# Antibody design against a sigma-54 modulation protein

How can an antibody grip a surface where opposite charges sit side by side? On this sigma-54 modulation protein from Alphaproteobacteria, the site spans strands and loops that mix acidic, basic and nonpolar residues, next to a helix rich in arginine and lysine. Burying a charge costs hydration, which the binder must repay with a suitable partner.

Target sequence: MKMTDLRVRVTGRNLDVGETMRTKITEDLNRGIARYSSSRDGDAVVTLSKERHLYIVEILLHLDSKVSLEVKADAAEPHAAFAQALEKIEKRVRRTKRKLTDHHNSEKEKGLAAD

Starting antibody Fv: VH: QVQLPESGPRLVKPSETLSLTCSVSGESITSSKNGWTWIRQHPGKGLEWIGNIRNGEFIYYSPSLKTRLTISIDTSKNQFYLRLNSATAADTAVYYCARESVVDDDGDRSYYAMDVWGQGTTVTVSS VL: DIVMTQSPLSLPVTPGEPASISCRSSQSLLSDDGDTYLDWYLQKPGQSPQLLIYLVSNRASGVPDRFSGSGSGTYFTLKISRVEAEDVGVYYCMQRLNFPETFGQGTKVEIK

Modelled complex:
């Protein structure tokens, strides 16, 4: 099945993000999400910032334009921060059966919590 | 509280460009989470999705209109726009703008829907 | 494009009685994320559409509990348990799974 390209905006919060880094982030995110998403249109905003010695990467992902997921990660180097954020968002995309599984479990948990 | 009045010429001649403005009040259009949508309603018929812009950048067009259609945003004026080139009688409709914002959030994901609509503006394409 | 087909197109109702509107899609609206991408809108006379139900069965904020949605796959139903005069208008189902997002042709609900 051919995956739809994920449209990505990379932005720096008081930080210049070079074109090589923008391209790498865009390619890695597209490749990573395509593994776990069937044939959906989508968009993502990747925000890079720096606080003290740590780079912070936030990813806001819209799948099918109407559902969003958000993750945040940090590391001493920007590529490492992004790699961690990418792993987190991929994990969330993989576990997207929220209503079928969570509804069933939530009803049981409500009953147990009443004890 | 949030309002989305549409404005633009009510009469457009065939082959000319249909141009509409949605003015957003009560909220900043620069929210990275909201989408801003154009919908039209043909006389005596149902609703048709035209296109959407999200994060001030990501534009989604109806494939049937894509070759004639431009959606854009002006964050300084808090407005977004519809331009439809080469208008024909088939473009006669009531045009709505709408906000797509979060209507459900379960902690893992947020779901967006059109929760605020403009009042609509009628555009007639005729000689 | 996903074609959405509503039935009936016109539904005369008596206040106090139940009403039911069906909606069929040309393909399944179930996503691999486990959600089914079907919303309902109501357009009252002279007004803009308003969100009524999202993701098949969830009532939007402020929507009375006499409205309920159900269905799966390609077949969906909106029910009004006891119709009130303020419920008149045109009801649209809308698929949100694929672009272009598409609407059914509408069901006009009016008082007999």
């Amino acid at each position: 099945m051919k995956m739809t390209d994920l449209r990505v905006r990379v932005t720096g919060r008081n930080l210049d993000v070079g074109e090589t880094m923008r391209t790498k982030i865009t390619e890695d995110l597209n490749r990573g999400i395509a593994r776990y998403s069937s044939s959906r249109d989508g968009d993502a905003v990747v925000t890079l910032s720096k606080e003290r010695h740590l780079y912070i990467v936030e990813i806001l992902l819209h799948l099918d334009s109407k559902v969003s997921l958000e993750v945040k990660a940090d590391a001493a180097e920007p590529h490492a921060a992004f790699a961690q954020a990418l792993e987190k968002i991929e994990k969330r995309v993989r576990r997207t059966k929220r209503k079928l599984t969570d509804h069933h479990n939530s009803e049981k948990e409500k009953g147990l919590a009443a004890d | 509280q949030v309002q989305l009045p549409e404005s633009g010429p009510r009469l457009v001649k065939p082959s000319e460009t249909l141009s509409l403005t949605c003015s957003v009040s009560g909220e900043s259009i620069t929210s990275s989470k909201n989408g801003w949508t154009w919908i039209r309603q043909h006389p005596g018929k149902g609703l048709e999705w035209i296109g959407n812009i999200r994060n001030g950048e990501f534009i989604y067009y109806s494939p049937s209109l894509k070759t004639r259609l431009t959606i854009s945003i002006d964050t300084s004026k808090n407005q977004f726009y519809l331009r439809l080139n080469s208008a024909t009688a088939a473009d006669t409709a009531v045009y709505y703008c709408a906000r797509e914002s979060v209507v459900d959030d379960d902690g893992d994901r947020s779901y967006y829907a059109m929760d605020v609509w403009g009042q609509g503006t009628t555009v007639t394409v005729s000689s | 494009d996903i074609v959405m087909t509503q039935s009936p197109l016109s539904l005369p109702v008596t206040p106090g009685e139940p009403a039911s509107i069906s909606c069929r899609s040309s393909q399944s609206l179930l996503s691999d994320d486990g959600d089914t991408y079907l919303d309902w809108y109501l357009q009252k006379p002279g007004q803009s559409p308003q969100l009524l139900i999202y993701l098949v069965s969830n009532r939007a904020s402020g929507v009375p509990d006499r409205f309920s949605g159900s269905g799966s796959g390609t077949y969906f139903t909106l029910k009004i348990s006891r119709v009130e005069a303020e419920d008149v208008g045109v009801y649209y189902c809308m698929q949100r799974l694929n672009f272009p997002e598409t609407f059914g042709q509408g069901t006009k609900v009016e008082i007999k």

All structures here are computed, and each reported effect rests on a model's assessment of the interface rather than on measurement. Numbering is sequential along each chain. Each mutant is compared with the parent, the best design so far.

1. Heavy-chain R54T + R109N makes predicted binding much weaker. In the parent, R54 in CDR-H2 forms a salt bridge with target D43, lies against H62 and S65, and hydrogen-bonds to the S65 backbone. R109 in CDR-H3 rests on target V67 and T96. Both replacements are short and neutral, probably unable to match arginine's reach. The mutant has no reliable pose, and either substitution could be responsible.

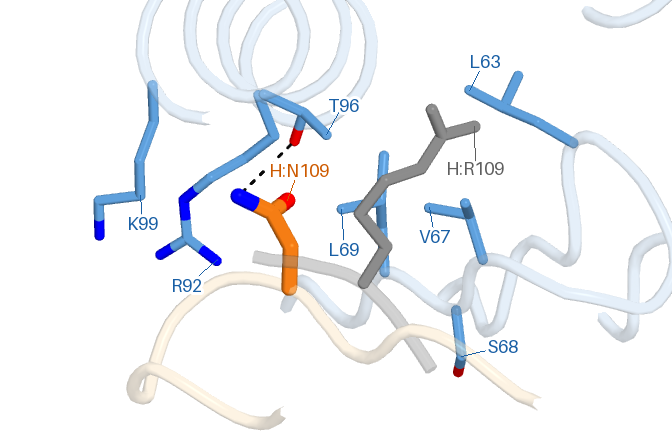
Heavy-chain R109N near target V67, T96 and K99, with the old side chain gray, the new one orange and target residues blue. Only one of the repeated predictions is pictured each time, with dashes for its possible hydrogen bonds; the text goes by what most predictions agree on, which may be fewer bonds.

2. With heavy-chain R54Q + Y112F, the modelled interaction again gets much weaker. Y112 in CDR-H3 hydrogen-bonds to target H62, packs against H62, K66 and S68, and pairs its backbone with K66. Phenylalanine keeps the ring without the hydroxyl, while glutamine at 54 cannot form a salt bridge. Both polar losses may matter, but the model cannot place this mutant with confidence.

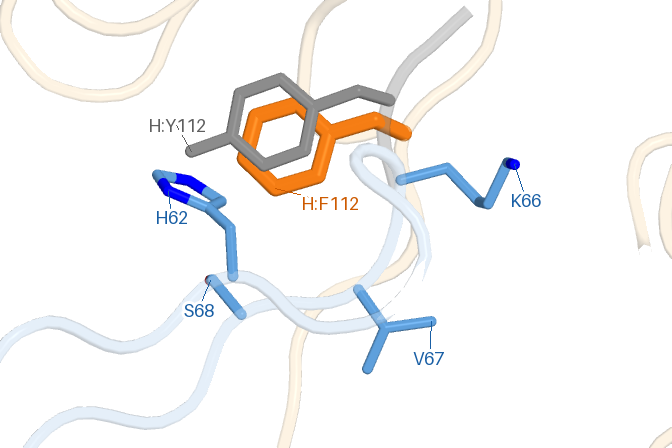
Heavy-chain Y112F beside target H62, K66, V67 and S68.

3. Heavy-chain S32L + light-chain S31N is expected to be a stronger binder. Light-chain S31 in CDR-L1 has no steady contact, whereas the longer asparagine hydrogen-bonds to target R40. Heavy-chain position 32 in CDR-H1 only grazes the target before and after. The new bond may help, although others shift too: light-chain D32 loses its bond to target S38. Both substitutions carry forward.

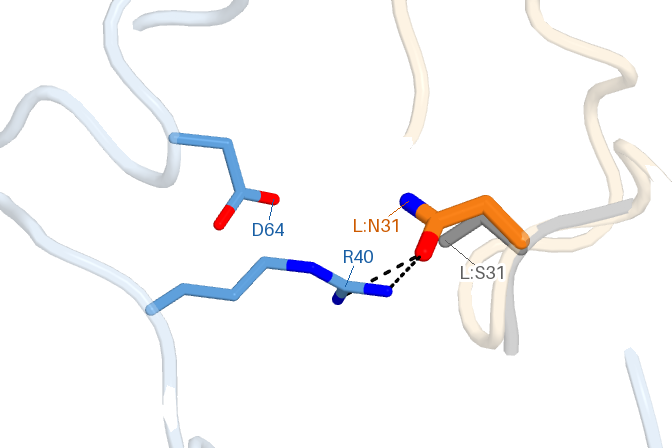
Light-chain S31N near target R40 and D64, with the old binder laid onto the new pose.

4. For heavy-chain Y60L + light-chain R59K, predicted binding is far weaker, with no dependable pose. Y60 in CDR-H2 lies against target R7 and D41 and hydrogen-bonds to D43. Leucine offers neither a flat ring nor a hydroxyl. Since light-chain R59 makes no steady contact, losing the tyrosine is the likelier cause.

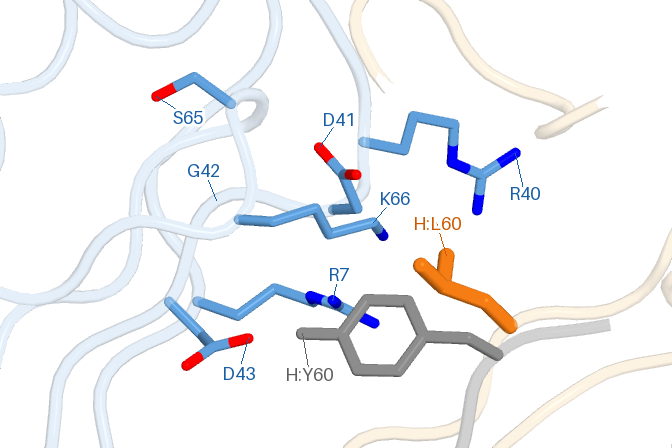
Heavy-chain Y60L among target R7, D41, G42 and D43.

5. Heavy-chain R109G + light-chain D32L gives a much weaker modelled interaction. R109 now lies on target V67 and L69, close to the like charge of K99, and D32 rests against target K97. Glycine removes that repulsion, but also removes the packing and loosens the loop. Leucine takes an acid away from a basic neighbour. The pose is too uncertain to separate these effects.

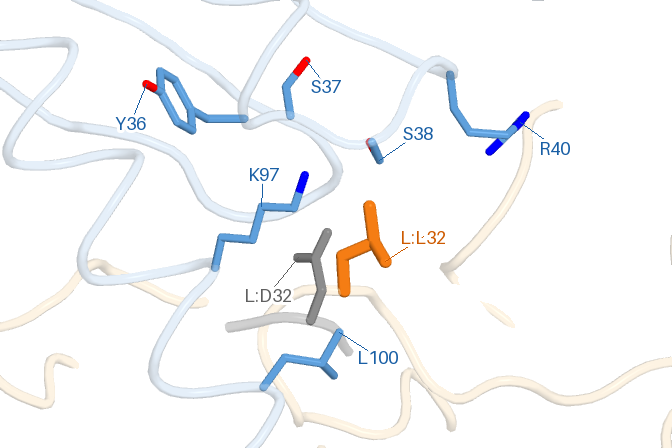
Light-chain D32L near target S38, R40, K97 and L100.

6. Heavy-chain Y112Q + light-chain R96Y is expected to be a weaker binder. Q112 keeps the hydrogen bond to target H62 and the backbone pairing with K66, but loses the bond to S68 and the packing across H62, K66, V67 and S68. Light-chain position 96 in CDR-L3 touches target K66 either way. The contacts suggest that glutamine replaces only part of tyrosine's work.

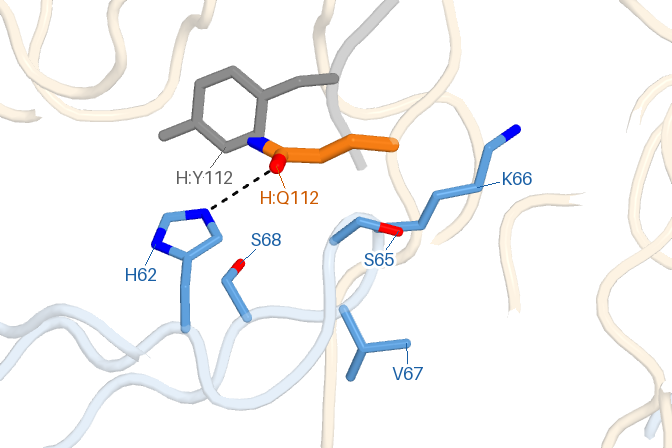
Heavy-chain Y112Q beside target H62, K66, V67 and S68.

7. After heavy-chain D108Y + R109N, predicted binding is much weaker, and no trustworthy pose emerges. D108 in CDR-H3 forms a salt bridge with target R95 and a backbone hydrogen bond to R92. Tyrosine gives up the charge, while asparagine shortens the side chain covering target V67 and L69. R109 has now been replaced in three mutants that lose their pose, though never alone.

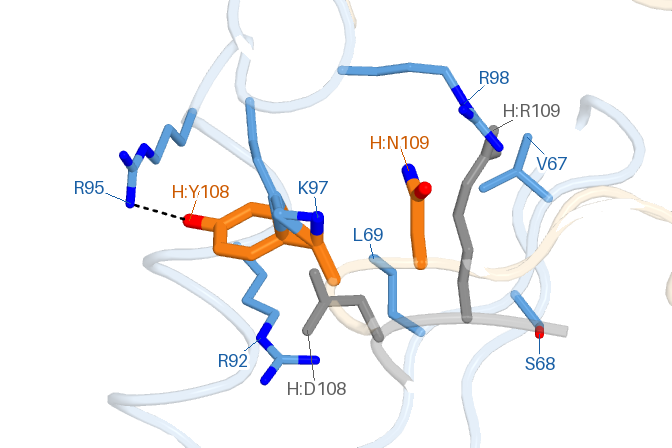
Heavy-chain D108Y + R109N near target V67, L69, R92 and R95.

8. The modelled interaction gets stronger with heavy-chain N34V + D108R. R108 keeps the backbone bond to target R92, but trades the R95 salt bridge for a like charge near K99. Position 34 in CDR-H1 has no steady contact in either form, so these contacts do not explain the gain. Nearby, heavy-chain L32 now packs on target V45 and heavy-chain K33 on E70, so valine may reshape the loop. This mutant becomes the parent.

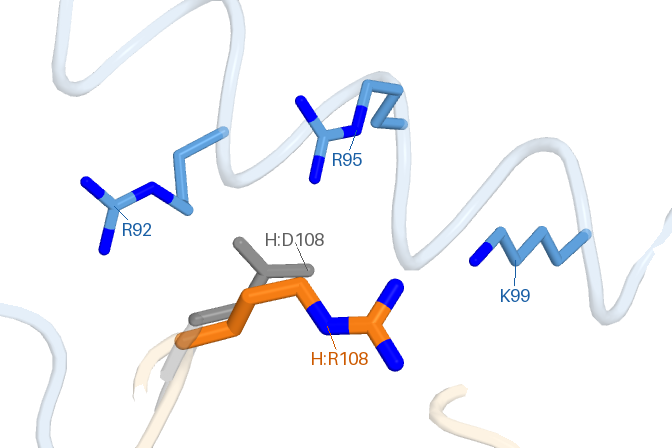
Heavy-chain D108R near target R92, R95 and K99.

9. Heavy-chain F58E + Y112L is expected to be a far weaker binder. F58 in CDR-H2 covers target R7, V8, R9, D43 and V45. Glutamate might suit the arginines, but it sacrifices the broad ring and brings an acid near D43. Leucine at 112 cannot make tyrosine's side-chain bonds to target H62 and S68. With both rings gone, the model finds no convincing placement.

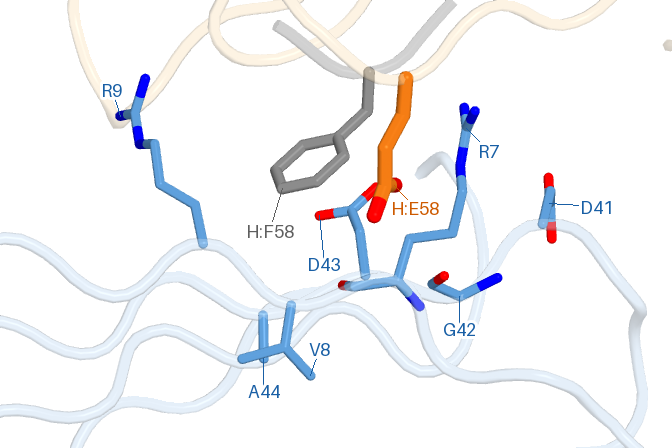
Heavy-chain F58E near target R7, V8, R9 and D43, with the mutant laid onto the earlier design's pose.

10. Predicted binding is also much weaker for heavy-chain K33V + R54N, whose pose is unresolved. In the parent, K33 packs against target L60 and pairs with E70, while R54 pairs with target D43 and bonds to the D41 and S65 backbones. Two short, neutral residues remove both salt bridges at once, plausibly leaving those acids without partners.

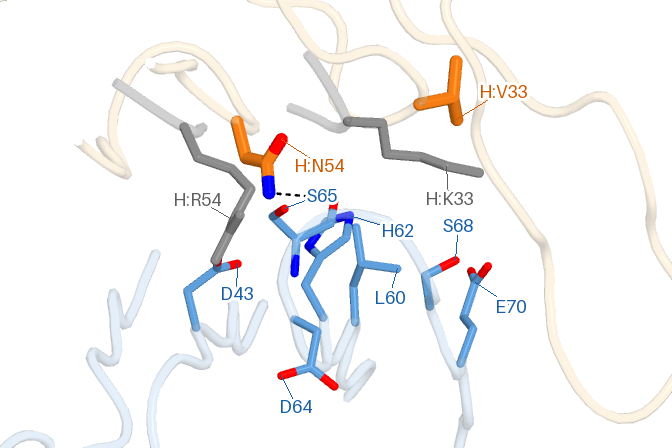
Heavy-chain K33V + R54N near target D43, L60, S65 and E70.

11. Heavy-chain R108D + light-chain R96A makes the modelled interaction stronger. The restored aspartate keeps the backbone bond to target R92 and forms salt bridges with both R95 and K99. A96 still touches target K66 despite losing a backbone bond to it, and heavy-chain E100 gains a salt bridge with that lysine. Removing a bulky positive neighbour may let this pair form. Either substitution could supply the gain, and both carry forward.

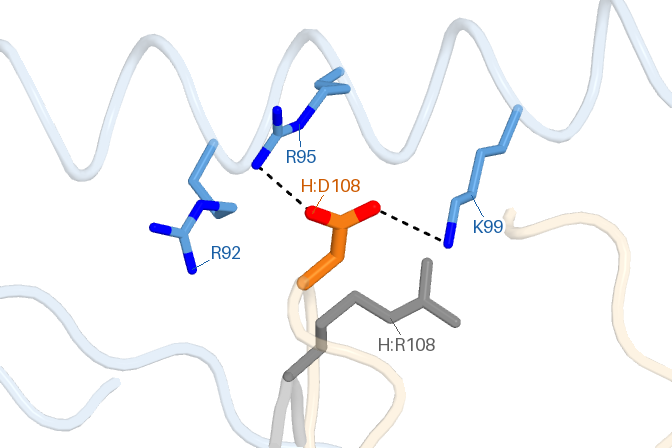
Heavy-chain R108D near target R92, R95 and K99.

12. With heavy-chain R54L + light-chain L30E, predicted binding is weaker. L54 still packs against target H62, but loses the hydrogen bond to it and the salt bridge with D43. Light-chain position 30 has no steady contact before or after. Packing alone therefore seems insufficient at position 54.

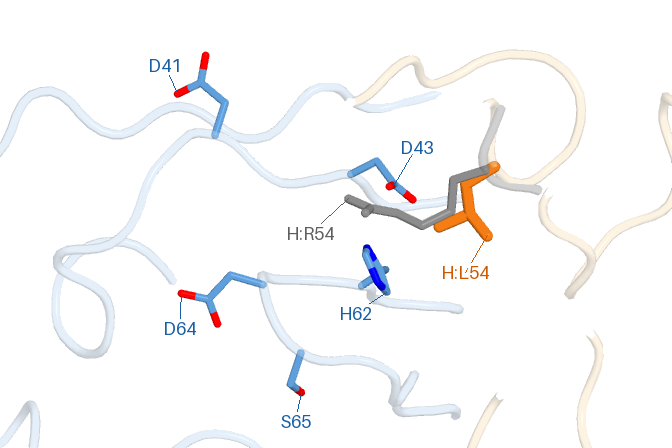
Heavy-chain R54L near target D43, H62 and S65.

13. Heavy-chain R54Y + D108L is expected to be a weaker binder. Y54 likewise keeps only the packing on target H62. L108 leans on target R92, without the backbone bond or the salt bridges to R95 and K99. Added nonpolar surface apparently does not repay the lost charge pairs.

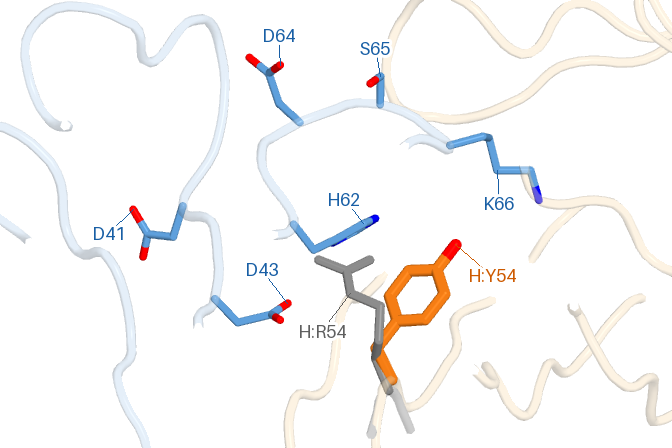
Heavy-chain R54Y near target D43, H62 and S65.

14. The modelled interaction gets weaker with heavy-chain S110D + light-chain A96P. D110 in CDR-H3 preserves the backbone pairing with target S68, but brings a negative charge near E70. P96 still touches target K66 and adds a backbone bond to S65. Repulsion is a plausible cause, though heavy-chain N55 also loses its backbone bond to target R9.

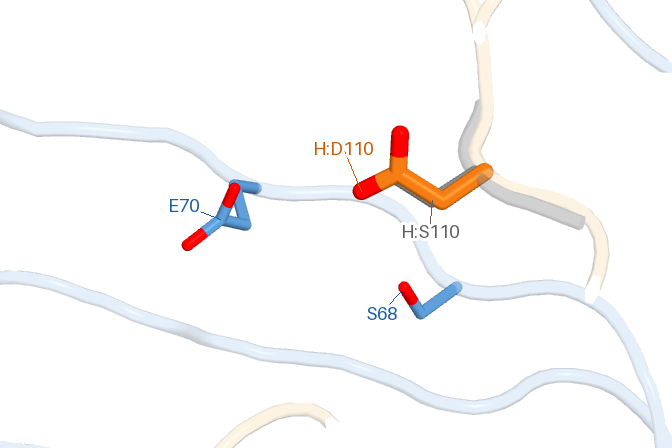
Heavy-chain S110D beside target S68 and E70.

15. For heavy-chain L32P + light-chain A96I, predicted binding is weaker. Proline loses leucine's contact with target V45 and may constrain CDR-H1. Isoleucine touches target K66 just as alanine does, so its bulk adds no new partner. The lost nonpolar contact is the more visible explanation.

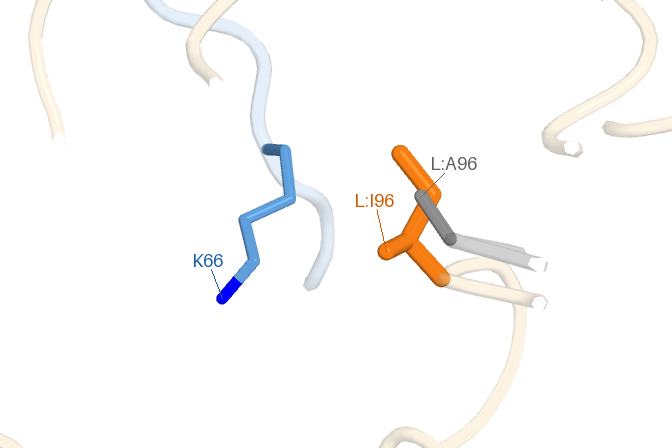
Light-chain A96I beside target K66.

16. Heavy-chain F58N + light-chain F99Y is expected to be a much weaker binder. F58 spans target R7, R9, D43, A44 and V45, whereas asparagine touches only D43. Light-chain position 99 in CDR-L3 shifts from target R40 to D41 and S65. Heavy-chain Y60 also loses a hydrogen bond to target R7. The shrunken contact at 58 probably accounts for much of the loss.

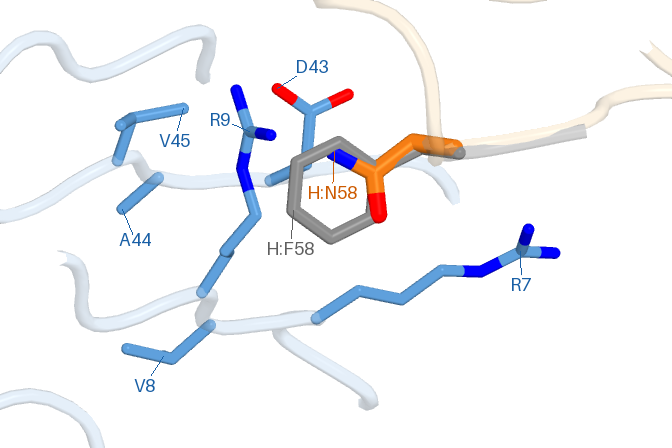
Heavy-chain F58N near target R7, R9, D43, A44 and V45.

The best design is mutant 11, carrying heavy-chain S32L + N34V and light-chain S31N + R96A. Its interface is modelled with confidence, and its predicted binding is much stronger than that of the starting antibody.

Final sequence: VH: QVQLPESGPRLVKPSETLSLTCSVSGESITSLKVGWTWIRQHPGKGLEWIGNIRNGEFIYYSPSLKTRLTISIDTSKNQFYLRLNSATAADTAVYYCARESVVDDDGDRSYYAMDVWGQGTTVTVSS VL: DIVMTQSPLSLPVTPGEPASISCRSSQSLLNDDGDTYLDWYLQKPGQSPQLLIYLVSNRASGVPDRFSGSGSGTYFTLKISRVEAEDVGVYYCMQALNFPETFGQGTKVEIK

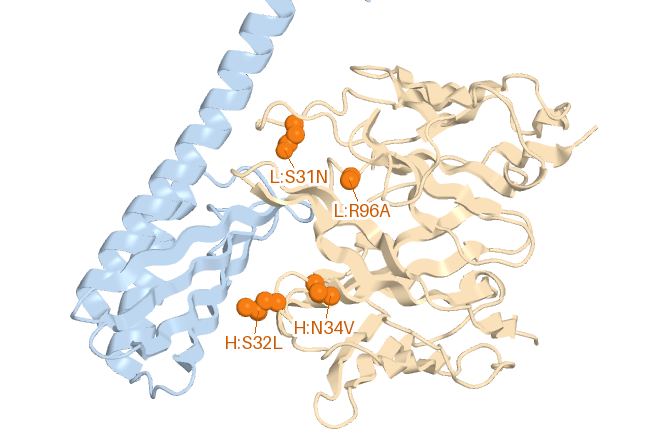
The whole final complex, with the target pale blue, the binder pale orange and side chains that differ from the start as orange spheres.

The predictions favor an interface carried mainly by the heavy chain, although paired substitutions leave individual contributions uncertain. On that chain, they favor aromatic rings at 58 and 60 over the target strands around R7 and D43, and tyrosine at 112 across target H62 and K66 to S68. Heavy-chain R54 and K33 supply positive partners for target D43 and E70, while the long side chain of heavy-chain R109 covers target V67 and L69. Heavy-chain D108 suits the target's basic helix, though a design with arginine there also advances.

Around this core, the predictions favor leucine at heavy-chain 32 against target V45, valine at heavy-chain 34, asparagine at light-chain 31, and a small residue at light-chain 96 beside target K66. They disfavor stripping the aromatic rings, replacing heavy-chain R54 or R109 with neutral residues, and placing an acid at heavy-chain 110 next to target E70.